# Side-chain swaps in a nanobody designed against Microbacterium MutT

The target was the 8-oxo-dGTP pyrophosphatase MutT (NUDIX family) from Microbacterium.

Target sequence: MKAAQLRESAYVIAFTADGSHVLLAPRDDGAGLEIPGGGRDARESIRDAALRETFEETGVTIAGELRKLLVHLDWFFDESDGRMYVSKQHFFIASLPPRTPVSDQSLLTETSSAGDHLNPNDADVIALAFQKRL

Starting nanobody, numbered sequentially along the chain: QVQLVESGGGLVQAGGSLRLSCAASGSISNIIAEGWYRQAPGKQRELVATINSYGNTMYADSVKGRFTISRDNAKNTVYLQMNSLKPEDTAVYYCRHRIRRIRGSVNYWGQGTQVTVSS

Backbone model:
């Protein structure tokens, strides 16, 4: 019997200064966008993971404050290795300074429509982040 | 699965240059980023350089301007050109590939190659 494995991940919801756009990352399947983020490396703080993941997925370097929004717990079974995972997802809010370089301008998505291609939990998280961005 | 093979490490005098290579076996898809980490004895593993699927690069401050990461997609190989080497660059260097999975991402690591910079 295999024990469930803890996996920590970090996600950043970054808005333009006026809140009109939110930074998202492309999905591999071409079916839309997702909140930038992913699993932390074993010797990496959660904050450093959030910064690295955002850069790797979008080209954006978050220079300002990275504010904690919430932690979401989830679990899933991975058929490829036969293991249960407990996922601890840390969500952060950030603000993008003017003229922040982005790998692809299409990753800056209008905040009002960001939820159109996100799962319901991610859409809810962006809505909460927008409310708390100030 | 992906197997990563590093090469190009060795002993070099301060001020010298080395070029590390990381060849990936098999077909590679869904790459988010490729990078190089290093670990000196008694220290934590640290990011040295990373290149994302768009070609954007990020470097540790300690190597910026001296090291260059690059990728040759035809050869499934990522390189780290290390110039103006210093004794403080002495470490085991690890290649890392970050691959998109259904639930987040996974890292594949090479076995490491030793770089020793003598004064």
């Amino acid at each position: 019997m295999k024990a469930a494995q803890l996996r920590e991940s970090a996600y950043v919801i970054a808005f333009t200064a006026d809140g009109s756009h939110v930074l998202l990352a492309p999905r591999d399947d071409g079916a839309g966008l997702e909140i930038p983020g992913g699993g932390r490396d074993a010797r990496e703080s959660i904050r450093d993971a959030a910064l690295r993941e955002t850069f790797e997925e979008t080209g954006v370097t978050i220079a300002g404050e990275l504010r904690k929004l919430l932690v979401h717990l989830d679990w899933f079974f991975d058929e490829s290795d036969g293991r249960m995972y407990v996922s601890k997802q840390h969500f952060f809010i950030a603000s993008l300074p003017p003229r922040t370089p982005v790998s692809d301008q299409s990753l800056l998505t209008e905040t009002s429509s960001a939820g159109d291609h996100l799962n319901p939990n991610d859409a809810d998280v962006i809505a909460l982040a927008f409310q708390k961005r100030l | 699965q992906v197997q990563l093979v590093e090469s190009g490490g060795g002993l070099v005098q301060a001020g010298g240059s080395l070029r590390l290579s990381c060849a990936a076996s098999g077909s590679i898809s869904n790459i988010i980023a490729e990078g190089w980490y290093r670990q000196a004895p008694g220290k934590q593993r640290e990011l040295v350089a990373t290149i994302n699927s768009y070609g954007n690069t990020m470097y540790a401050d300690s190597v910026k301007g001296r090291f260059t990461i690059s990728r040759d997609n035809a050869k499934n190989t990522v390189y780290l050109q290390m110039n103006s080497l210093k004794p403080e660059d002495t470490a085991v260097y690890y290649c890392r590939h970050r691959i998109r999975r259904i639930r987040g991402s996974v890292n594949y690591w090479g076995q490491g190659t030793q770089v020793t910079v003598s004064s």

All structures and effects described here were predicted by computation and evaluated at the binding interface, not measured.

## CDR1, CDR3 and the target's charged surface

Trial 1, A33H/R100E, was predicted to weaken binding relative to the starting design, which served as the first parent. In the parent, A33 of CDR1 rested against target E56, and R100 of CDR3 formed a salt bridge with target D28. The variant could not be placed reliably. Histidine may have crowded the alanine's site, and glutamate may have repelled D28, but the two effects were not separated.

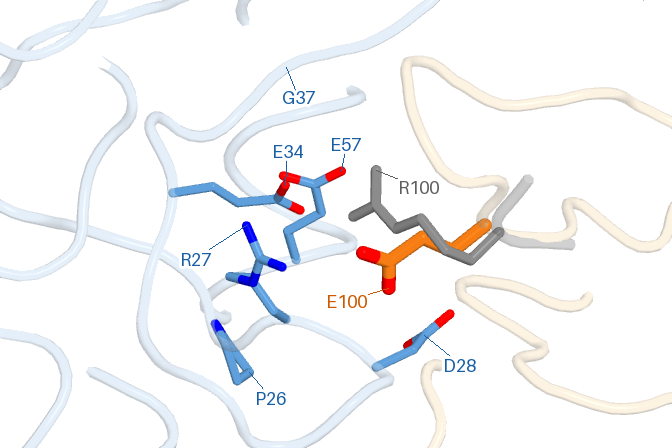
R100E, overlaid on the parent's pose near target D28, R27 and P26, with the old side chain gray, the new one orange and target residues blue. In every panel, a dashed line is a polar contact in that particular model; some don't hold up in repeat predictions, and the text doesn't count them.

In trial 2, the single CDR3 swap R96S was predicted to weaken binding. The arginine had formed a salt bridge with E56 on a target helix, while lying close to the like-charged target R52. With serine, no dependable binding geometry emerged. The attraction to E56 probably outweighed any repulsion, and a short, neutral side chain could not replace it.

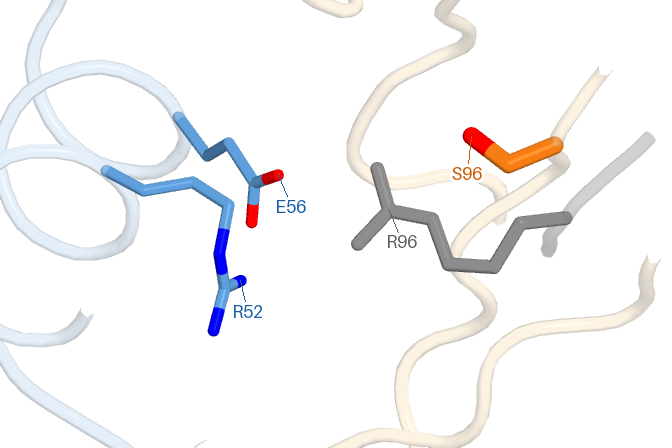
R96S beside target R52 and E56.

Trial 3 combined R100K/N107D in CDR3, and weaker binding was predicted. Lysine retained the positive charge that had faced target D28, but lacked arginine's flat guanidinium group and its multiple hydrogen-bond donors. Binder N107 had only grazed target D41, so aspartate there risked bringing two acids together. The variant's orientation was uncertain, and either swap could have been responsible.

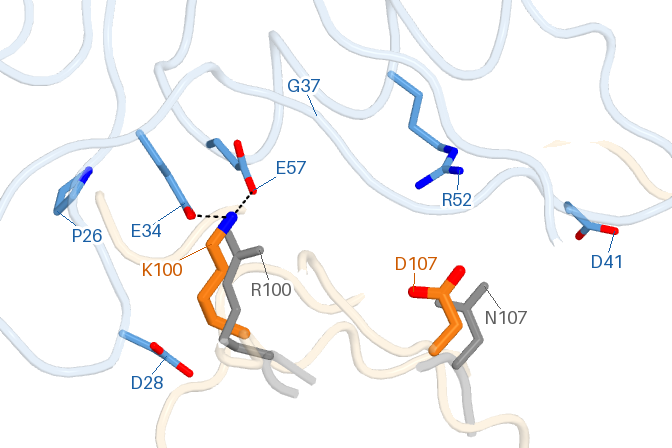
R100K/N107D with nearby target residues, including D28 and D41.

The CDR3 pair R98E/R103Y, in trial 4, was predicted to weaken binding. Binder R98 had made salt bridges with E53, E56 and E57 of the target helix, despite the nearby target R52, whereas binder R103 had no persistent contact. No credible complex was obtained. Placing a negative charge in this glutamate cluster was the likelier cause, although it was not tested alone.

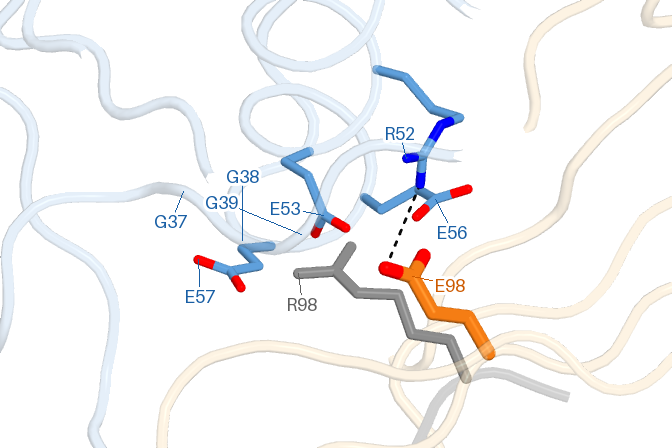
R98E among target R52, E53, E56 and E57.

## CDR2 and the surface around target F55

For trial 5, N52R/R103G, the prediction was weaker binding. N52 of CDR2 had hydrogen-bonded to the backbone of target F55 and lain against target E56, while R103 of CDR3 had no lasting partner. The variant's placement was unresolved. Arginine may have been too long for a backbone contact suited to a compact amide, even with acids nearby, though glycine could also have altered CDR3.

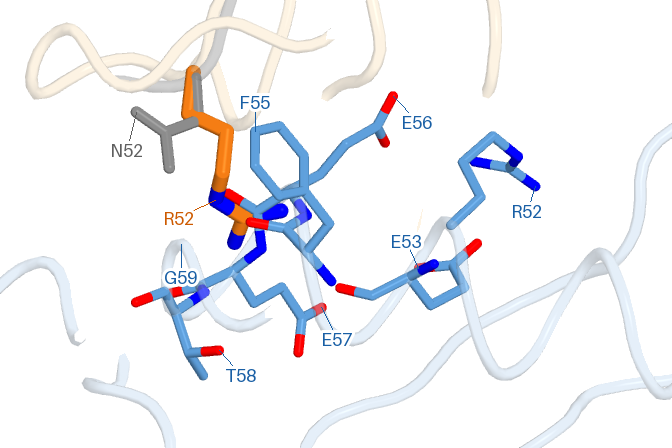
N52R, overlaid on the parent's pose near target F55, E56 and E57.

Trial 6 introduced N52F/Y54L in CDR2 and was predicted to weaken binding. Phenylalanine could not supply the side-chain hydrogen bond made by binder N52. Leucine removed the aromatic ring that had leaned on S103 and D104 in a target loop. The model gave no trustworthy arrangement, so the cost of each loss remained unknown.

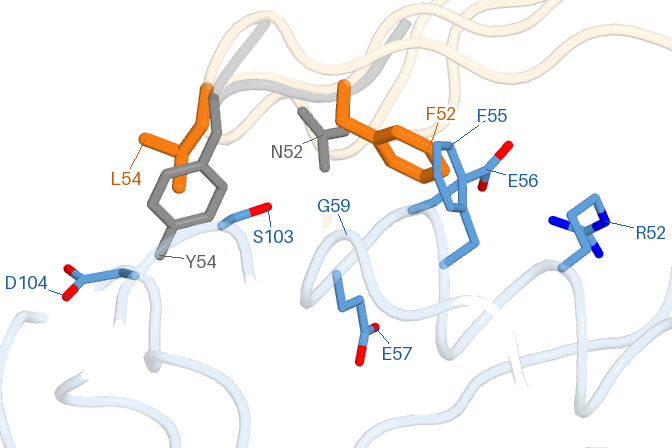
N52F/Y54L, overlaid on the parent's pose near target F55, E56, S103 and D104.

In trial 7, I31V/M58W was predicted to strengthen binding. Position 31 in CDR1 made no sustained contact as either isoleucine or valine. At CDR2 position 58, methionine and tryptophan both lay against target F55. The broad, rigid indole may have covered that phenyl ring better, although an indirect contribution from I31V could not be excluded. Both swaps were kept in the new parent.

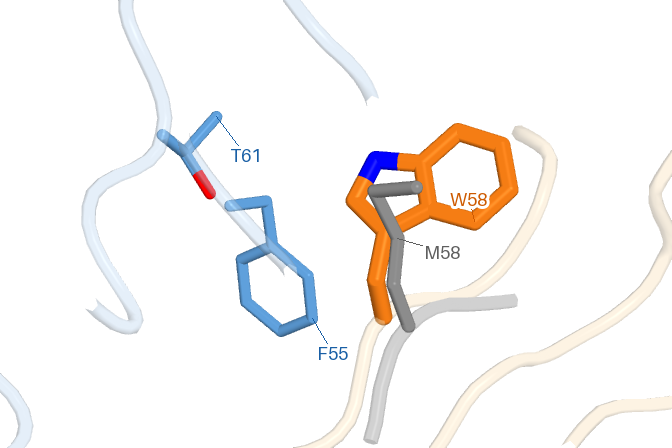
M58W beside target F55 and T61.

Trial 8, T57P in CDR2, left predicted binding essentially unchanged. Threonine and proline each only brushed target F55. This peripheral position apparently tolerated the loss of a hydroxyl and a more constrained backbone without gaining from either. The parent retained T57.

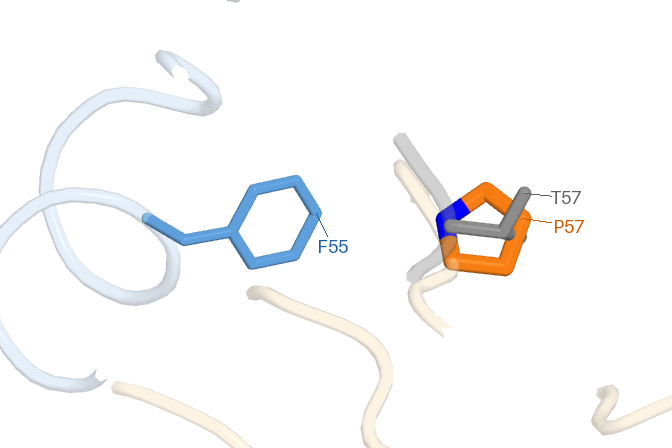
T57P next to target F55.

With T57W/I102A, trial 9 was predicted to weaken binding greatly. Binder T57 had made only marginal contact with target F55, as had I102 of CDR3 with target D28, yet the variant could not be positioned with confidence. Such slight contacts did not explain so large an effect. Tryptophan may have been too bulky where proline had fitted, or the isoleucine may have supported the shape of CDR3.

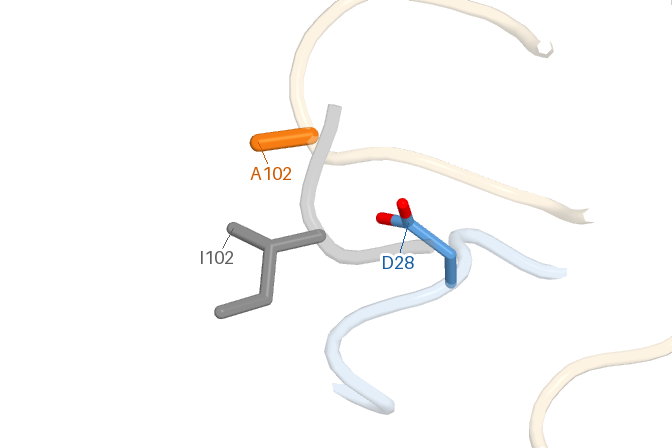
I102A near target D28.

Trial 10 paired Y54W/T57A in CDR2, and stronger binding was predicted. Tryptophan kept the tyrosine's contacts with target S103 and D104 and reached further, to target P26, E57 and L107. Alanine, like threonine, scarcely met target F55. The larger ring, now touching nonpolar proline and leucine side chains, was the more plausible source of the gain, though neither swap was tested alone. Both were carried forward.

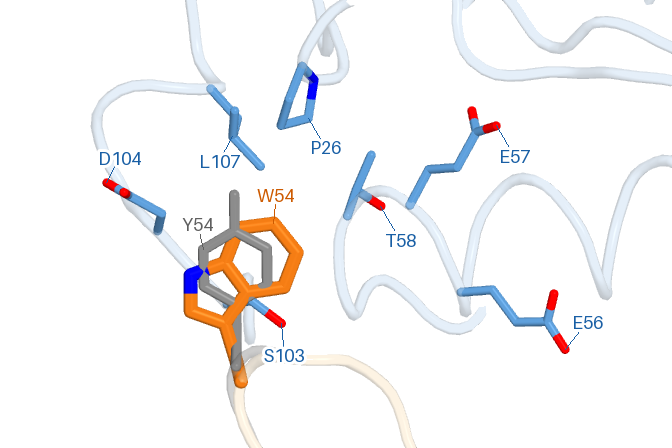
Y54W with surrounding target residues, including P26, E57, S103, D104 and L107.

## The CDRs along the target helix

Trial 11, W54D/R98Y, was predicted to weaken binding severely. In CDR2, a small acid replaced the indole and risked repulsion from target E57 and D104. In CDR3, neutral tyrosine could not reproduce the salt bridges from R98 to the helix glutamates. No reliable complex was found, consistent with disruption at both sites, although their shares could not be assigned.

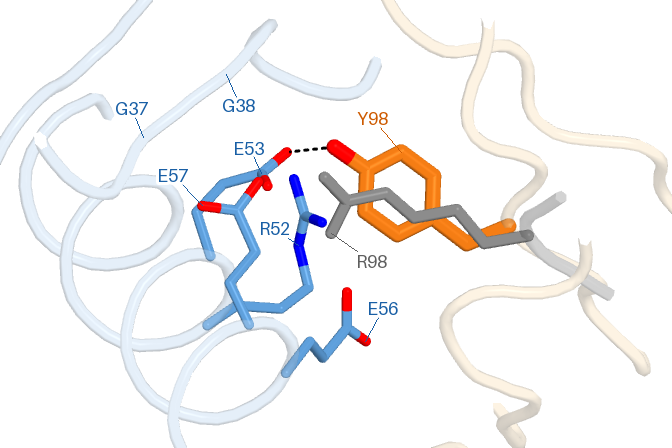
R98Y facing target R52, E53, E56 and E57.

In trial 12, I32A/T50L was predicted to weaken binding. Shortening I32 in CDR1 left only a glancing contact with target E56. In CDR2, leucine preserved the contact of T50 with target F55 and added one with target R52, but lost the hydrogen bond to E56. Binder R100 also regained a salt bridge with target D28. These additions apparently did not compensate for the poorer packing and hydrogen bonding around E56, to which both swaps contributed.

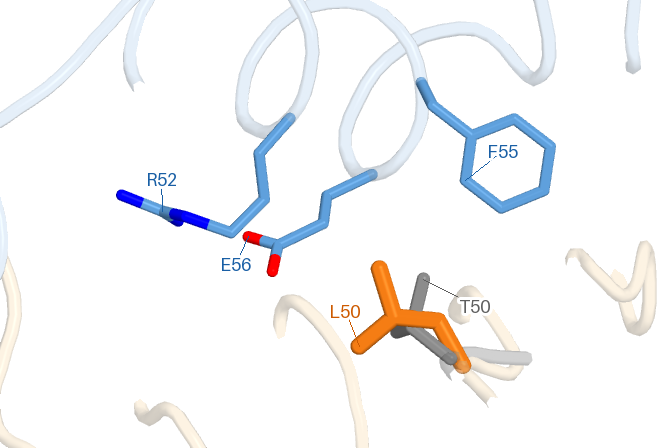
T50L beside target R52, F55 and E56.

## CDR2, CDR3 and the target loops

Trial 13 tested R100I alone in CDR3, and the swap was predicted to weaken binding sharply. In this parent, the arginine lay against target D28 and hydrogen-bonded to the backbone of target R27. With isoleucine, the binding mode became uncertain. A shorter, branched hydrocarbon probably could not meet this polar loop's need for a long, positively charged hydrogen-bond donor.

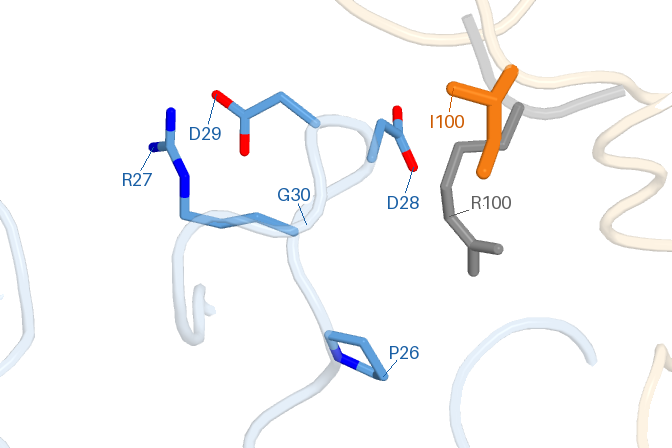
R100I by the target loop containing P26, R27, D28 and D29.

The CDR2 swap N56D, in trial 14, was predicted to strengthen binding. Aspartate kept the hydrogen bond to target S103, while the asparagine's contact with target F55 was lost. A carboxylate may have accepted a stronger hydrogen bond than the amide, but the contacts alone did not establish the reason. D56 became part of the parent.

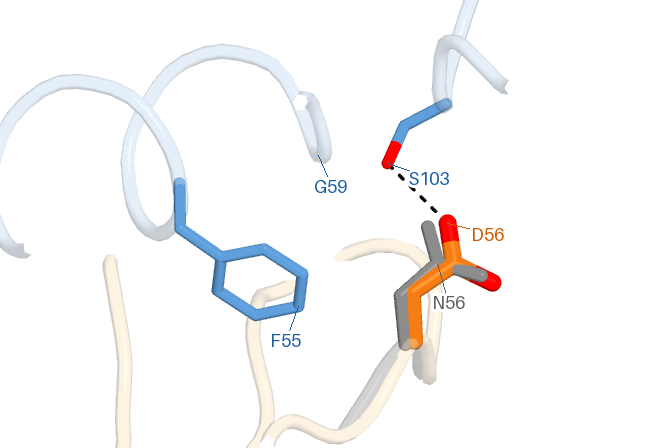
N56D near target F55, G59 and S103.

Trial 15 made the CDR3 swap R101G, which was predicted to strengthen binding. Both arginine and glycine lay at the very edge of contact with target D28, so the contacts offered no explanation. Glycine may have let the loop adopt a more favorable backbone shape beside binder R100. The swap was kept.

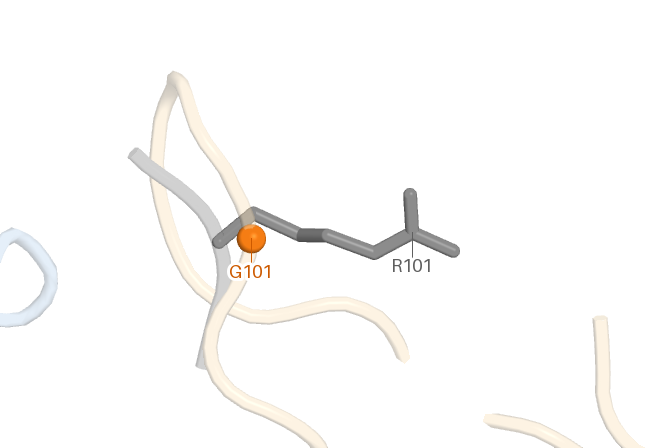
Close-up of R101G, with no target residue near enough to be drawn.

## The interface as a whole

The best design carried I31V/Y54W/N56D/T57A/M58W/R101G. It was predicted to bind far more strongly than the starting nanobody, with moderate confidence in the modelled interface.

Final sequence: QVQLVESGGGLVQAGGSLRLSCAASGSISNVIAEGWYRQAPGKQRELVATINSWGDAWYADSVKGRFTISRDNAKNTVYLQMNSLKPEDTAVYYCRHRIRGIRGSVNYWGQGTQVTVSS

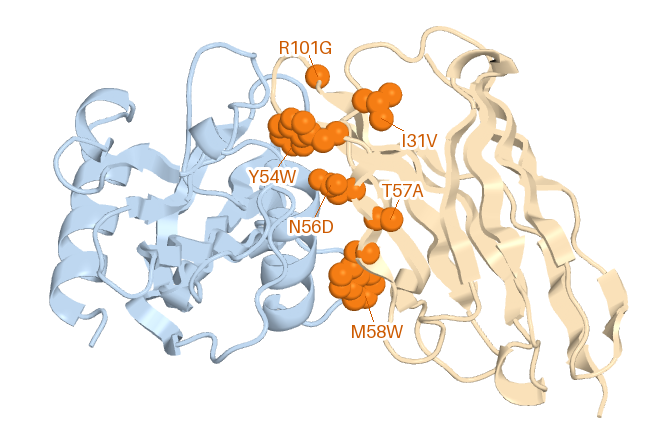
The final complex, with the target pale blue, the binder pale orange and side chains that differ from the start as orange spheres.

The predictions favored a binder that met the target's acidic residues with long, positive side chains. Binder R96 paired with target E56, R98 with target E53, E56 and E57, and R100 lay against target D28. Single swaps supported the importance of R96 and R100, whereas the evidence for R98 came from paired swaps. Positive charge was not useful everywhere, since glycine was preferred at binder position 101.

Around target E56, the predictions favored close packing from binder I32 and A33 and small polar groups at T50 and N52. T50 hydrogen-bonded to E56, while N52 and D56 both hydrogen-bonded to target S103 in the final model. Framework L47 rested against target R52. Large aromatics appeared to suit two CDR2 sites, although each arrived with a second swap: W58 against target F55, and W54 across target P26, E57, S103, D104 and L107.

The predictions argued against removing or reversing the charge at binder positions 96, 98 and 100. Less conclusively, because the swaps were paired, they also disfavored enlarging residues 33, 52 or 57 to bulky side chains, shrinking 32 or 54, and giving up the hydroxyl at 50.